# Nanobody substitutions at an acidic helical site on a DjlA domain protein

A surface rich in carboxylates is costly to cover, because each charged group that loses water needs a new polar partner, while neighboring nonpolar patches need a close steric fit. This largely helical site on the co-chaperone DjlA N-terminal domain-containing protein from a Deltaproteobacteria bacterium poses both problems for a nanobody. Nothing here has been assayed, and all structures and effects on binding are model predictions.

Target sequence: MQIDAAQFTKIMYAVYERFEPASTEVCYRENGKERGKLTAPEAELVVAIAQLAVAADRVEDADERALFEQLAAHIYVHANVATTPPTLGPVEDGERRIDHLKSHAMQLQGKPSAALAYAVAYILAISDMDLDPDEGLMLEILREALGLDEEKADDLLPIVSELITPPE

Starting nanobody: QVQLVESGGGLVQAGGTLKLSCAASGSDLSNLRLAWYRQAPGKQRELVASISGTGNIKYADSVKGRFTISKDNAENTLYLRMNSLKPEDTAVYYCKAMLLGGRLPGPYWGQGTQVTVSS

Predicted structure:
Amino acid sequence: MQIDAAQFTKIMYAVYERFEPASTEVCYRENGKERGKLTAPEAELVVAIAQLAVAADRVEDADERALFEQLAAHIYVHANVATTPPTLGPVEDGERRIDHLKSHAMQLQGKPSAALAYAVAYILAISDMDLDPDEGLMLEILREALGLDEEKADDLLPIVSELITPPE
Amino acid sequence: QVQLVESGGGLVQAGGTLKLSCAASGSDLSNLRLAWYRQAPGKQRELVASISGTGNIKYADSVKGRFTISKDNAENTLYLRMNSLKPEDTAVYYCKAMLLGGRLPGPYWGQGTQVTVSS
């Protein structure tokens, strides 16, 4: 699976339109319209969450690593982060990994970037179109730690799925 | 594709019990995140109870201790047992499923079953 800049931009807009910014200003302009703004600290958290969410048995998959690197690069571009994003590497052991994922996720609560972190983790989980129970569990843990409403999160997933599906 | 059919609704007096069923087809329940929602006339649809893909169960505060959500994987059926029913529980009850993978994750909704609680 490959996700180009145009597809990622559509994912960003779908997320931000559905999970409107809080009362604080979080916007940028596109086609004369204001949109939510992804900050540099938020982008780093989104990428860190995505890295921790990838299942240990998928870290060594070349297609999964390539997809992660594409998503991380797009996230950093949208946030104007000048440093090179991390690559997908060896993951921590289970309990410590989950604790770190929850710690990062809690920092995004109440922000539209929480929904972006969820969407990115979902894309990585369905990259081979075969979601197993362990991936489903990780996504449920993540949704709860991000503080995302279950119904809004459910409504986002088919939109993301359609946006990453190649045209026929 | 996932299809959902609710049954077991009806008219019951306050304090009574009903058991709703939601028969699923097109996917095993183990591949679904499952929920019951309800919508009273003139109100927004609200979550009643859910079972996550990992089996975690949640209830709306208004139904905790009175309602029990469960599933039977062998019968491919989701249940809602409703005890100590109140007039404010009167609503159309909907079964909802999300497929946790594939190209069409959902949501999938049943047609609903009417529950009416008389005083």
């Amino acid at each position: 699976m490959q996700i180009d800049a145009a597809q990622f931009t559509k994912i960003m807009y779908a997320v931000y339109e559905r999970f409107e910014p809080a009362s604080t200003e979080v916007c940028y302009r596109e086609n004369g319209k204001e949109r939510g703004k992804l900050t540099a600290p938020e982008a780093e958290l989104v990428v860190a969450i995505a890295q921790l969410a990838v299942a240990a048995d998928r870290v060594e998959d070349a297609d999964e690593r390539a997809l992660f690197e594409q998503l991380a690069a797009h996230i950093y571009v949208h946030a104007n982060v000048a440093t090179t994003p991390p690559t997908l590497g060896p993951v921590e052991d289970g309990e410590r990994r989950i604790d770190h994922l929850k710690s990062h996720a809690m920092q995004l609560q109440g922000k539209p970037s929480a929904a972006l972190a969820y969407a990115v983790a979902y894309i990585l989980a369905i990259s081979d179109m075969d979601l197993d129970p362990d991936e489903g569990l990780m996504l449920e843990i993540l949704r709860e730690a991000l503080g995302l409403d279950e119904e809004k999160a459910d409504d986002l997933l088919p939109i993301v799925s359609e946006l990453i599906t190649p045209p026929e | 594709q996932v299809q959902l059919v609710e049954s077991g609704g009806g008219l019951v007096q306050a304090g009574g019990t009903l058991k709703l069923s939601c028969a699923a087809s097109g996917s095993d329940l183990s591949n679904l995140r499952l929920a019951w929602y309800r919508q009273a006339p003139g109100k927004q649809r609200e979550l009643v109870a859910s079972i996550s893909g990992t089996g975690n169960i949640k209830y709306a505060d208004s139904v905790k201790g009175r309602f029990t959500i469960s599933k039977d994987n062998a019968e491919n059926t989701l249940y809602l047992r409703m005890n100590s029913l109140k007039p404010e529980d009167t609503a159309v009850y909907y079964c909802k499923a999300m497929l946790l993978g594939g190209r069409l994750p959902g949501p999938y909704w049943g047609q609903g079953t009417q529950v009416t609680v008389s005083s």

Numbering is sequential along each chain and follows no antibody scheme. Residues belong to the binder unless assigned to the target. Each round modifies the template, meaning the best design so far.

Initially, R33 forms salt bridges with target E140, E150 and D154, K96 with target D154, and R45 with target E151. CDR2 meets target L137, E140 and E150, while CDR3 also reaches target M129 and L157.

## CDR1 and its neighboring loops

Round 1 introduces R33H/K58N/M98H/R103H. In the template, R33 bridges the target's acidic cluster, M98 lies against target D154, R103 meets target M129, and K58 has no stable partner. The predicted effect on binding is unfavorable. The variant cannot be placed reliably, so its contacts are unknown. Histidine is mostly uncharged at neutral pH, making lost charge complementarity a plausible cause.

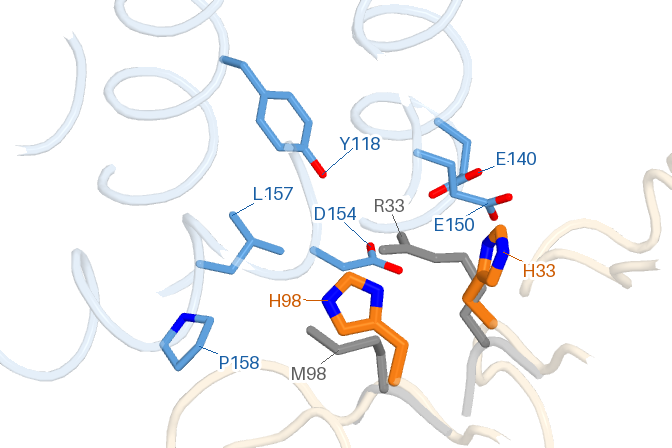
R33H and M98H, overlaid on the template's pose near target E140, E150 and D154, with old side chains gray, new ones orange and target residues blue. Throughout, dashed lines are the polar contacts of just the one model drawn; the text goes by what most predictions agree on, which may be fewer bonds.

Round 2 applies S30N/N31F/L32I/N56T at positions that lack persistent target contacts. The computed call is a gain in binding, and the variant becomes the template. T56 hydrogen-bonds to target E144, I32 rests on target G136, N30 grazes target P133, and F31 has no regular partner. Elsewhere, K58 pairs with target E150 and L100 meets target L139. The broader interface may explain the gain, but no single substitution can be credited.

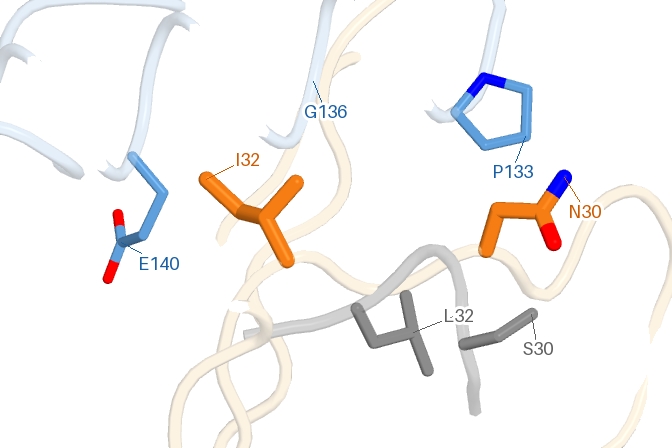
L32I and S30N near target P133, G136 and E140, with the earlier binder overlaid on the new pose.

Round 3 makes I32M/R33K/G53D/L100M. Beforehand, I32 covers target G136, R33 holds its salt bridges, G53 skims target L137, and L100 contacts target L131 and L139. The set is predicted to be strongly detrimental to binding. No dependable arrangement of the complex emerges. Lysine may be unable to span the carboxylates as guanidinium does, and D53 may be repelled by the acidic surface.

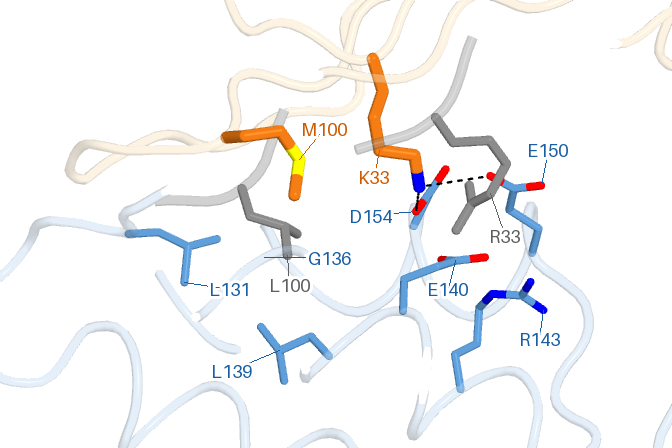
R33K and L100M with target L131, L139, E140, E150 and D154.

Round 4 tests I32L alone, returning the residue over target G136 to its starting identity. The calculations predict stronger binding, and the substitution is carried forward. L32 makes only glancing contacts with target Y118, G136, D154 and L157. P105 shifts from target S161 to L157, L100 leaves target L139, and K58 no longer sits near the like charge of target R143. Leucine, which branches farther from the backbone, may let the surrounding interface settle more comfortably.

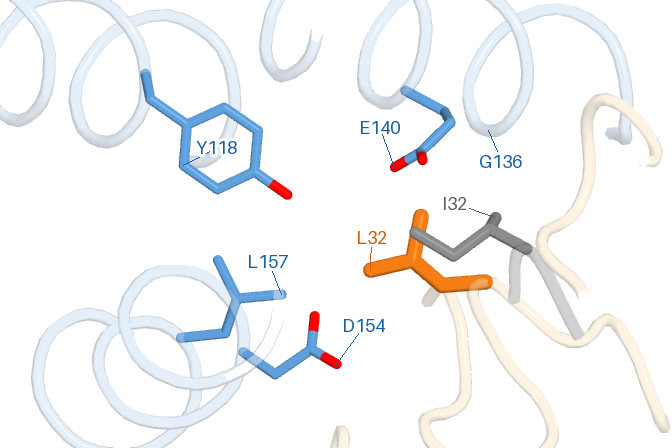
I32L among target Y118, G136, E140, D154 and L157.

## CDR3 and the CDR2 flank

Round 5 introduces M98L/P105H, where the template rests on target D154 and L157, respectively. With these substitutions, the modelled interaction is severely undermined. L98 still meets target D154, but H105 finds no stable partner. Losing proline's nonpolar contact and backbone restraint could contribute, although this pair does not separate the two effects.

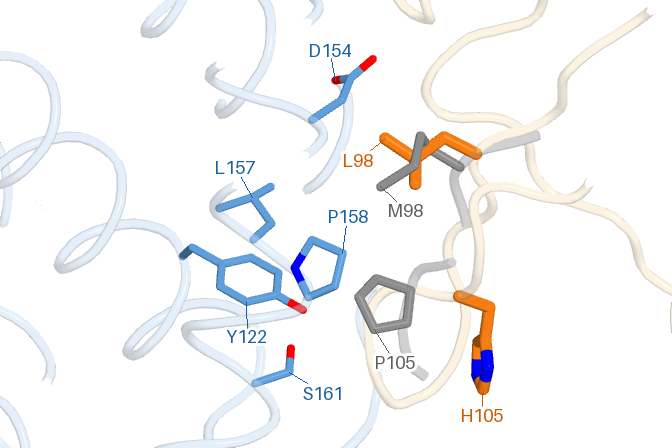
P105H and M98L with target Y122, D154, L157 and P158.

Round 6 considers S52K/T54L/K58N/L100N. S52 contacts target E140, T54 contacts target L137 and E140, K58 brushes target D149 and E150, and L100 covers target G136. Predicted affinity is lowered relative to the template. K52 forms salt bridges with target E140 and E144, R45 pairs with target E151, and N100 meets target P133. However, L54 and N58 are disengaged, Y37 leaves target E151, and P105 leaves target L157. The added ion pairs apparently fail to repay the lost packing.

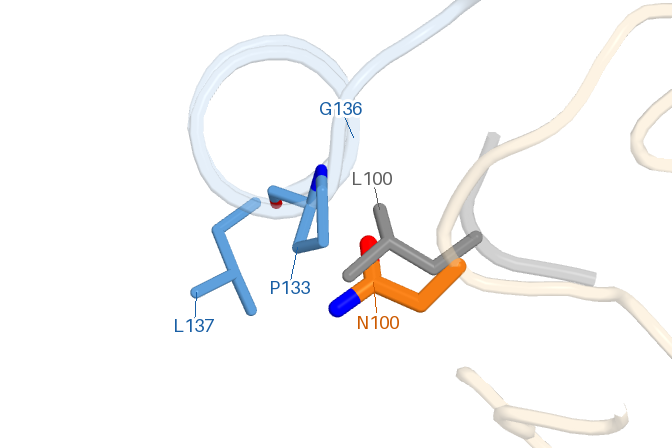
L100N near target P133, G136 and L137, with the earlier binder overlaid on the new pose.

Round 7 isolates M98L, at the methionine lying against target D154. The predicted effect is strongly unfavorable for binding. L98 keeps the same partner, so the contacts do not explain the loss. Methionine's flexible, unbranched chain may fit a space that leucine cannot.

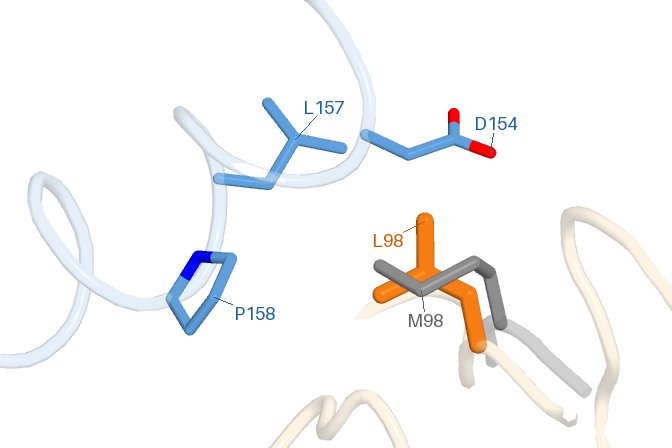
M98L beside target D154, L157 and P158.

Round 8 applies S50K/G102A/R103S/P105L. S50 hydrogen-bonds to target E150, and G102 skims target Y122, I126 and M129. R103 contacts target M129 and makes a backbone hydrogen bond to target S161, while P105 rests on target L157. The computed call is a loss of binding.

The binder shifts, with K50 pairing with target E150, A102 grazing target L131, and S103 lying against target D154 and hydrogen-bonding to its backbone. F31, R33 and S52 gain contacts with target P133, E140 and E144, respectively. L105 has no steady partner, and Y37 and M98 leave target E151 and D154. The shift seems to cost more than the new contacts return.

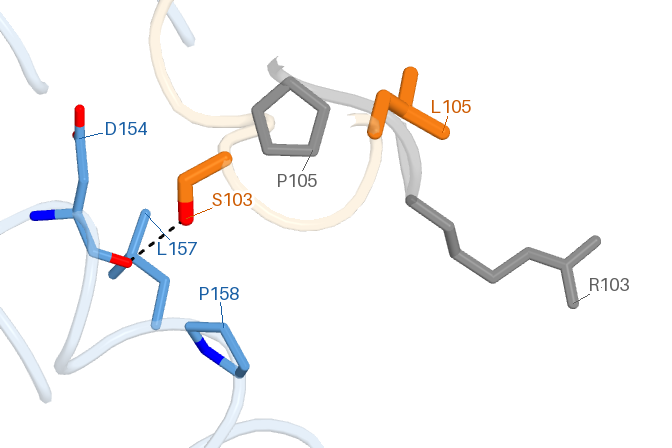
R103S and P105L near target D154, L157 and P158, with the earlier binder overlaid on the new pose.

Round 9 makes L100I/G102S/R103K/P107I. L100 covers target G136, G102 and R103 sit by target M129 as before, and P107 brushes target P158. The combination is expected to be highly detrimental to binding. I100 meets target L131 and I107 meets target D154, while S102 only grazes target M129 and D130. K103 retains a marginal contact with target M129 but lacks the bond to target S161, and P105 leaves target L157. Together, these changes suggest a poorly seated CDR3.

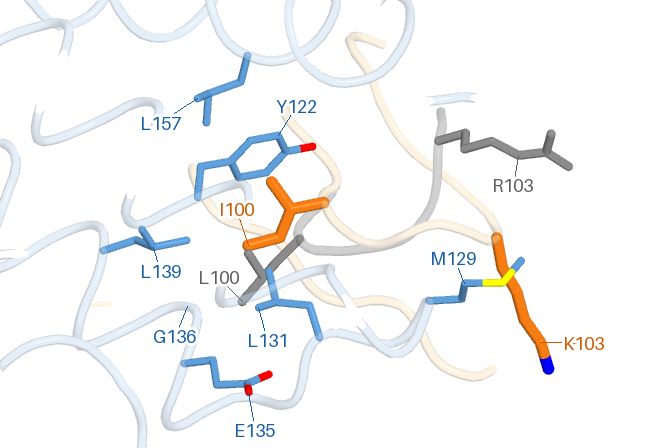
L100I and R103K with target Y122, M129, L131 and G136.

Round 10 introduces N30K/S52W/R103L/P107Y. N30 and P107 lightly touch target P133 and P158, respectively, S52 abuts target E140, and R103 engages target M129 and S161. The calculations predict much weaker binding. The variant's placement is too uncertain to assign contacts. Crowding by tryptophan at a serine-sized site is one possible cause.

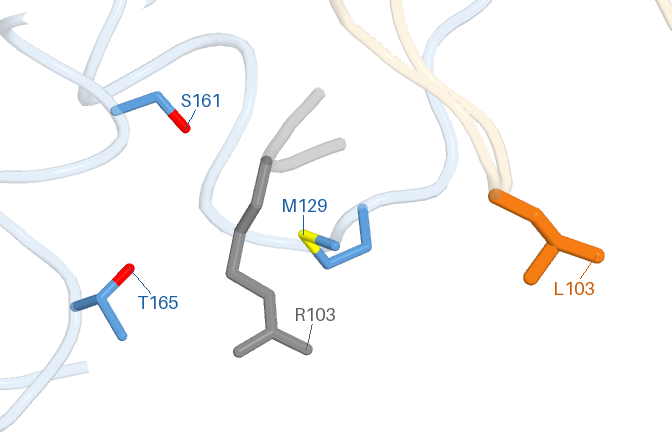
R103L, overlaid on the template's pose near target M129, S161 and T165.

## The acidic cluster and its surrounding contacts

Round 11 applies R33K/G102L/R103L/P105M. R33 bridges target E140, E150 and D154, G102 and R103 adjoin target M129, and P105 contacts target L157. Once these changes are made, the modelled interaction is greatly undermined. No trustworthy binding geometry is obtained, as in the earlier variants lacking R33. This pattern suggests a need for arginine, but the accompanying substitutions prevent a firm assignment.

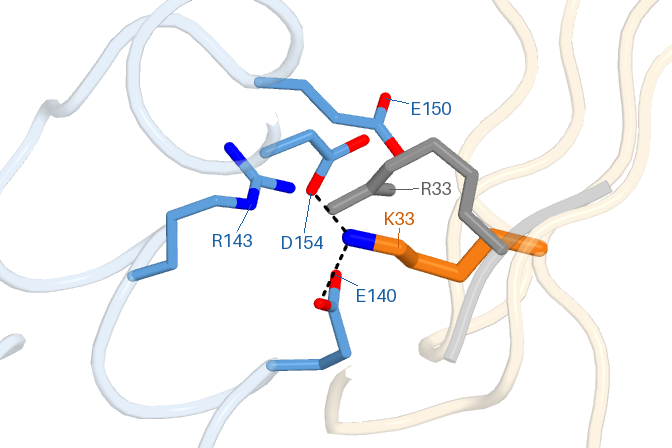
R33K with target E140, R143, E150 and D154.

Round 12 considers T56G/G102V. T56 hydrogen-bonds to target E144, and G102 lightly touches target Y122, I126 and M129. Predicted affinity is raised, and both substitutions enter the template. G56 has no stable partner and V102 only brushes target M129, D130 and L131, so their direct contacts do not account for the gain. A change in the preferred shape of either loop could be responsible.

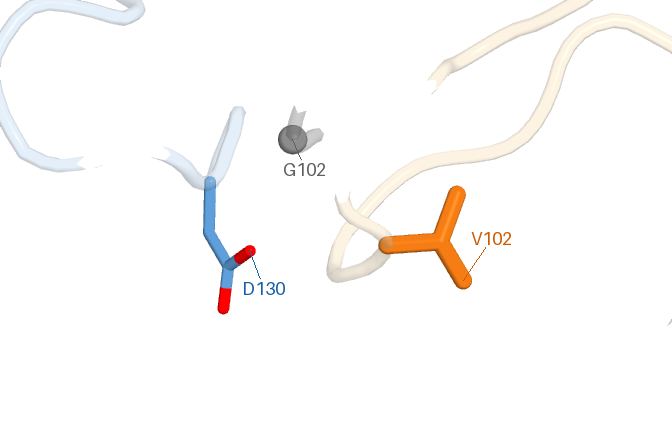
G102V beside target D130, with the earlier binder overlaid on the new pose.

Round 13 makes L32I/S52A, at residues that now rest on target G136 and E140, respectively. The predicted effect on binding is very unfavorable. I32 stays on target G136, but A52 scarcely reaches target E140. R33 loses its close packing with target D154, Y37 leaves target E151, and S50 loses its hydrogen bond to target E150. These small changes appear to disturb the fit across the acidic patch.

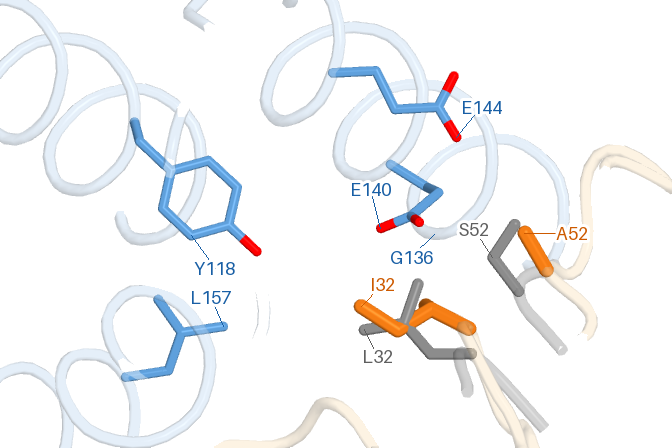
L32I and S52A with target Y118, G136, E140 and E144.

Round 14 isolates P105H, at a proline that lies against target Y122 in this template. The computed call is a large loss of binding. H105 has no lasting contact, and Y37 leaves target E151. New contacts from V102 to target M129 and S161, and from R103 to target T165, do not compensate. Proline probably supplies both a compact nonpolar surface and a useful restraint on the loop.

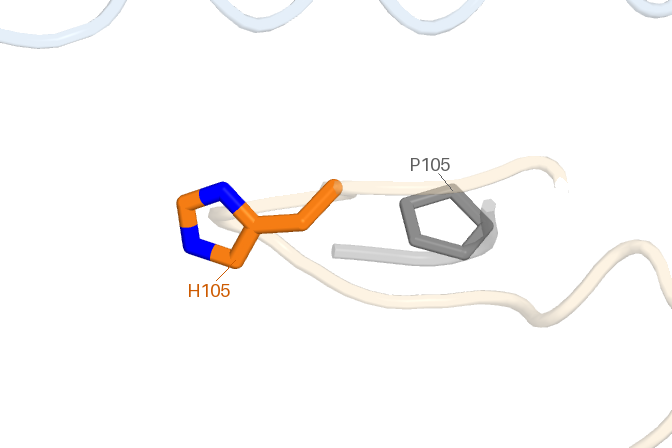
P105H, with the earlier binder overlaid on the new pose and no target residue near enough to draw.

Round 15 tests L32I alone, at the leucine covering target G136. The substitution is predicted to be detrimental to binding. I32 only grazes target Y118 and E140, and packing is lost between R33 and target D154 and between Y37 and target E151. As in round 4, branching next to the backbone seems to fit poorly here, so round 2 probably improves despite L32I. The larger loss in round 13 suggests that S52A carries an additional cost.

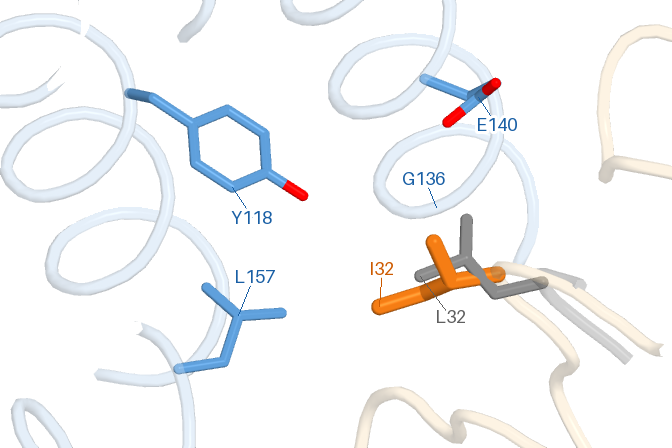
L32I among target Y118, G136, E140 and L157.

## The interface as a whole

The best design is the round 12 variant, which differs from the start by S30N/N31F/N56G/G102V. It is predicted to bind far better than the starting nanobody, with moderate confidence in the modelled interface.

Final nanobody: QVQLVESGGGLVQAGGTLKLSCAASGSDLNFLRLAWYRQAPGKQRELVASISGTGGIKYADSVKGRFTISKDNAENTLYLRMNSLKPEDTAVYYCKAMLLGVRLPGPYWGQGTQVTVSS

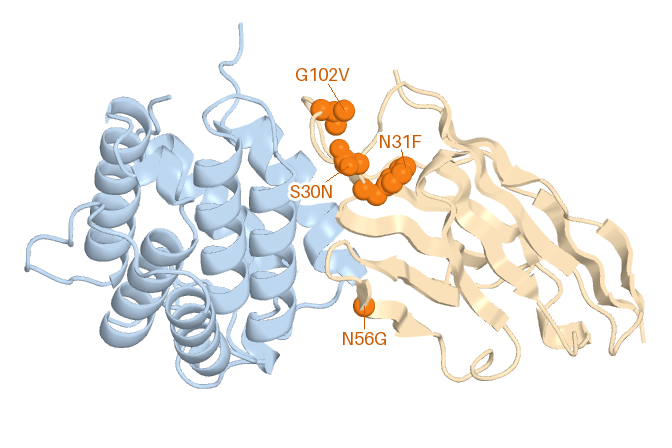
The final complex, with the target pale blue, the binder pale orange and side chains that differ from the start as orange spheres.

The predictions favor precisely placed positive charge at the center, with R33 bridging target E140, E150 and D154, and K96 pairing with target D154. Small hydroxyl side chains suit the adjacent surface, where S50 bonds to target E150, S52 abuts target E140, and T54 contacts target L137 and bonds to target E144. Framework Y37 lies against target E151. At the less polar edge, L100 covers target L131 and P133, and G101 makes a backbone-to-backbone hydrogen bond with target L131.

Single substitutions give the clearest predicted preferences: leucine over isoleucine at 32, methionine over leucine at 98, and proline over histidine at 105. G56 and V102 are supported only as a pair. With less certainty, the combined variants argue against replacing R33 or R103, enlarging S50 or S52, or adding salt bridges at the expense of existing packing.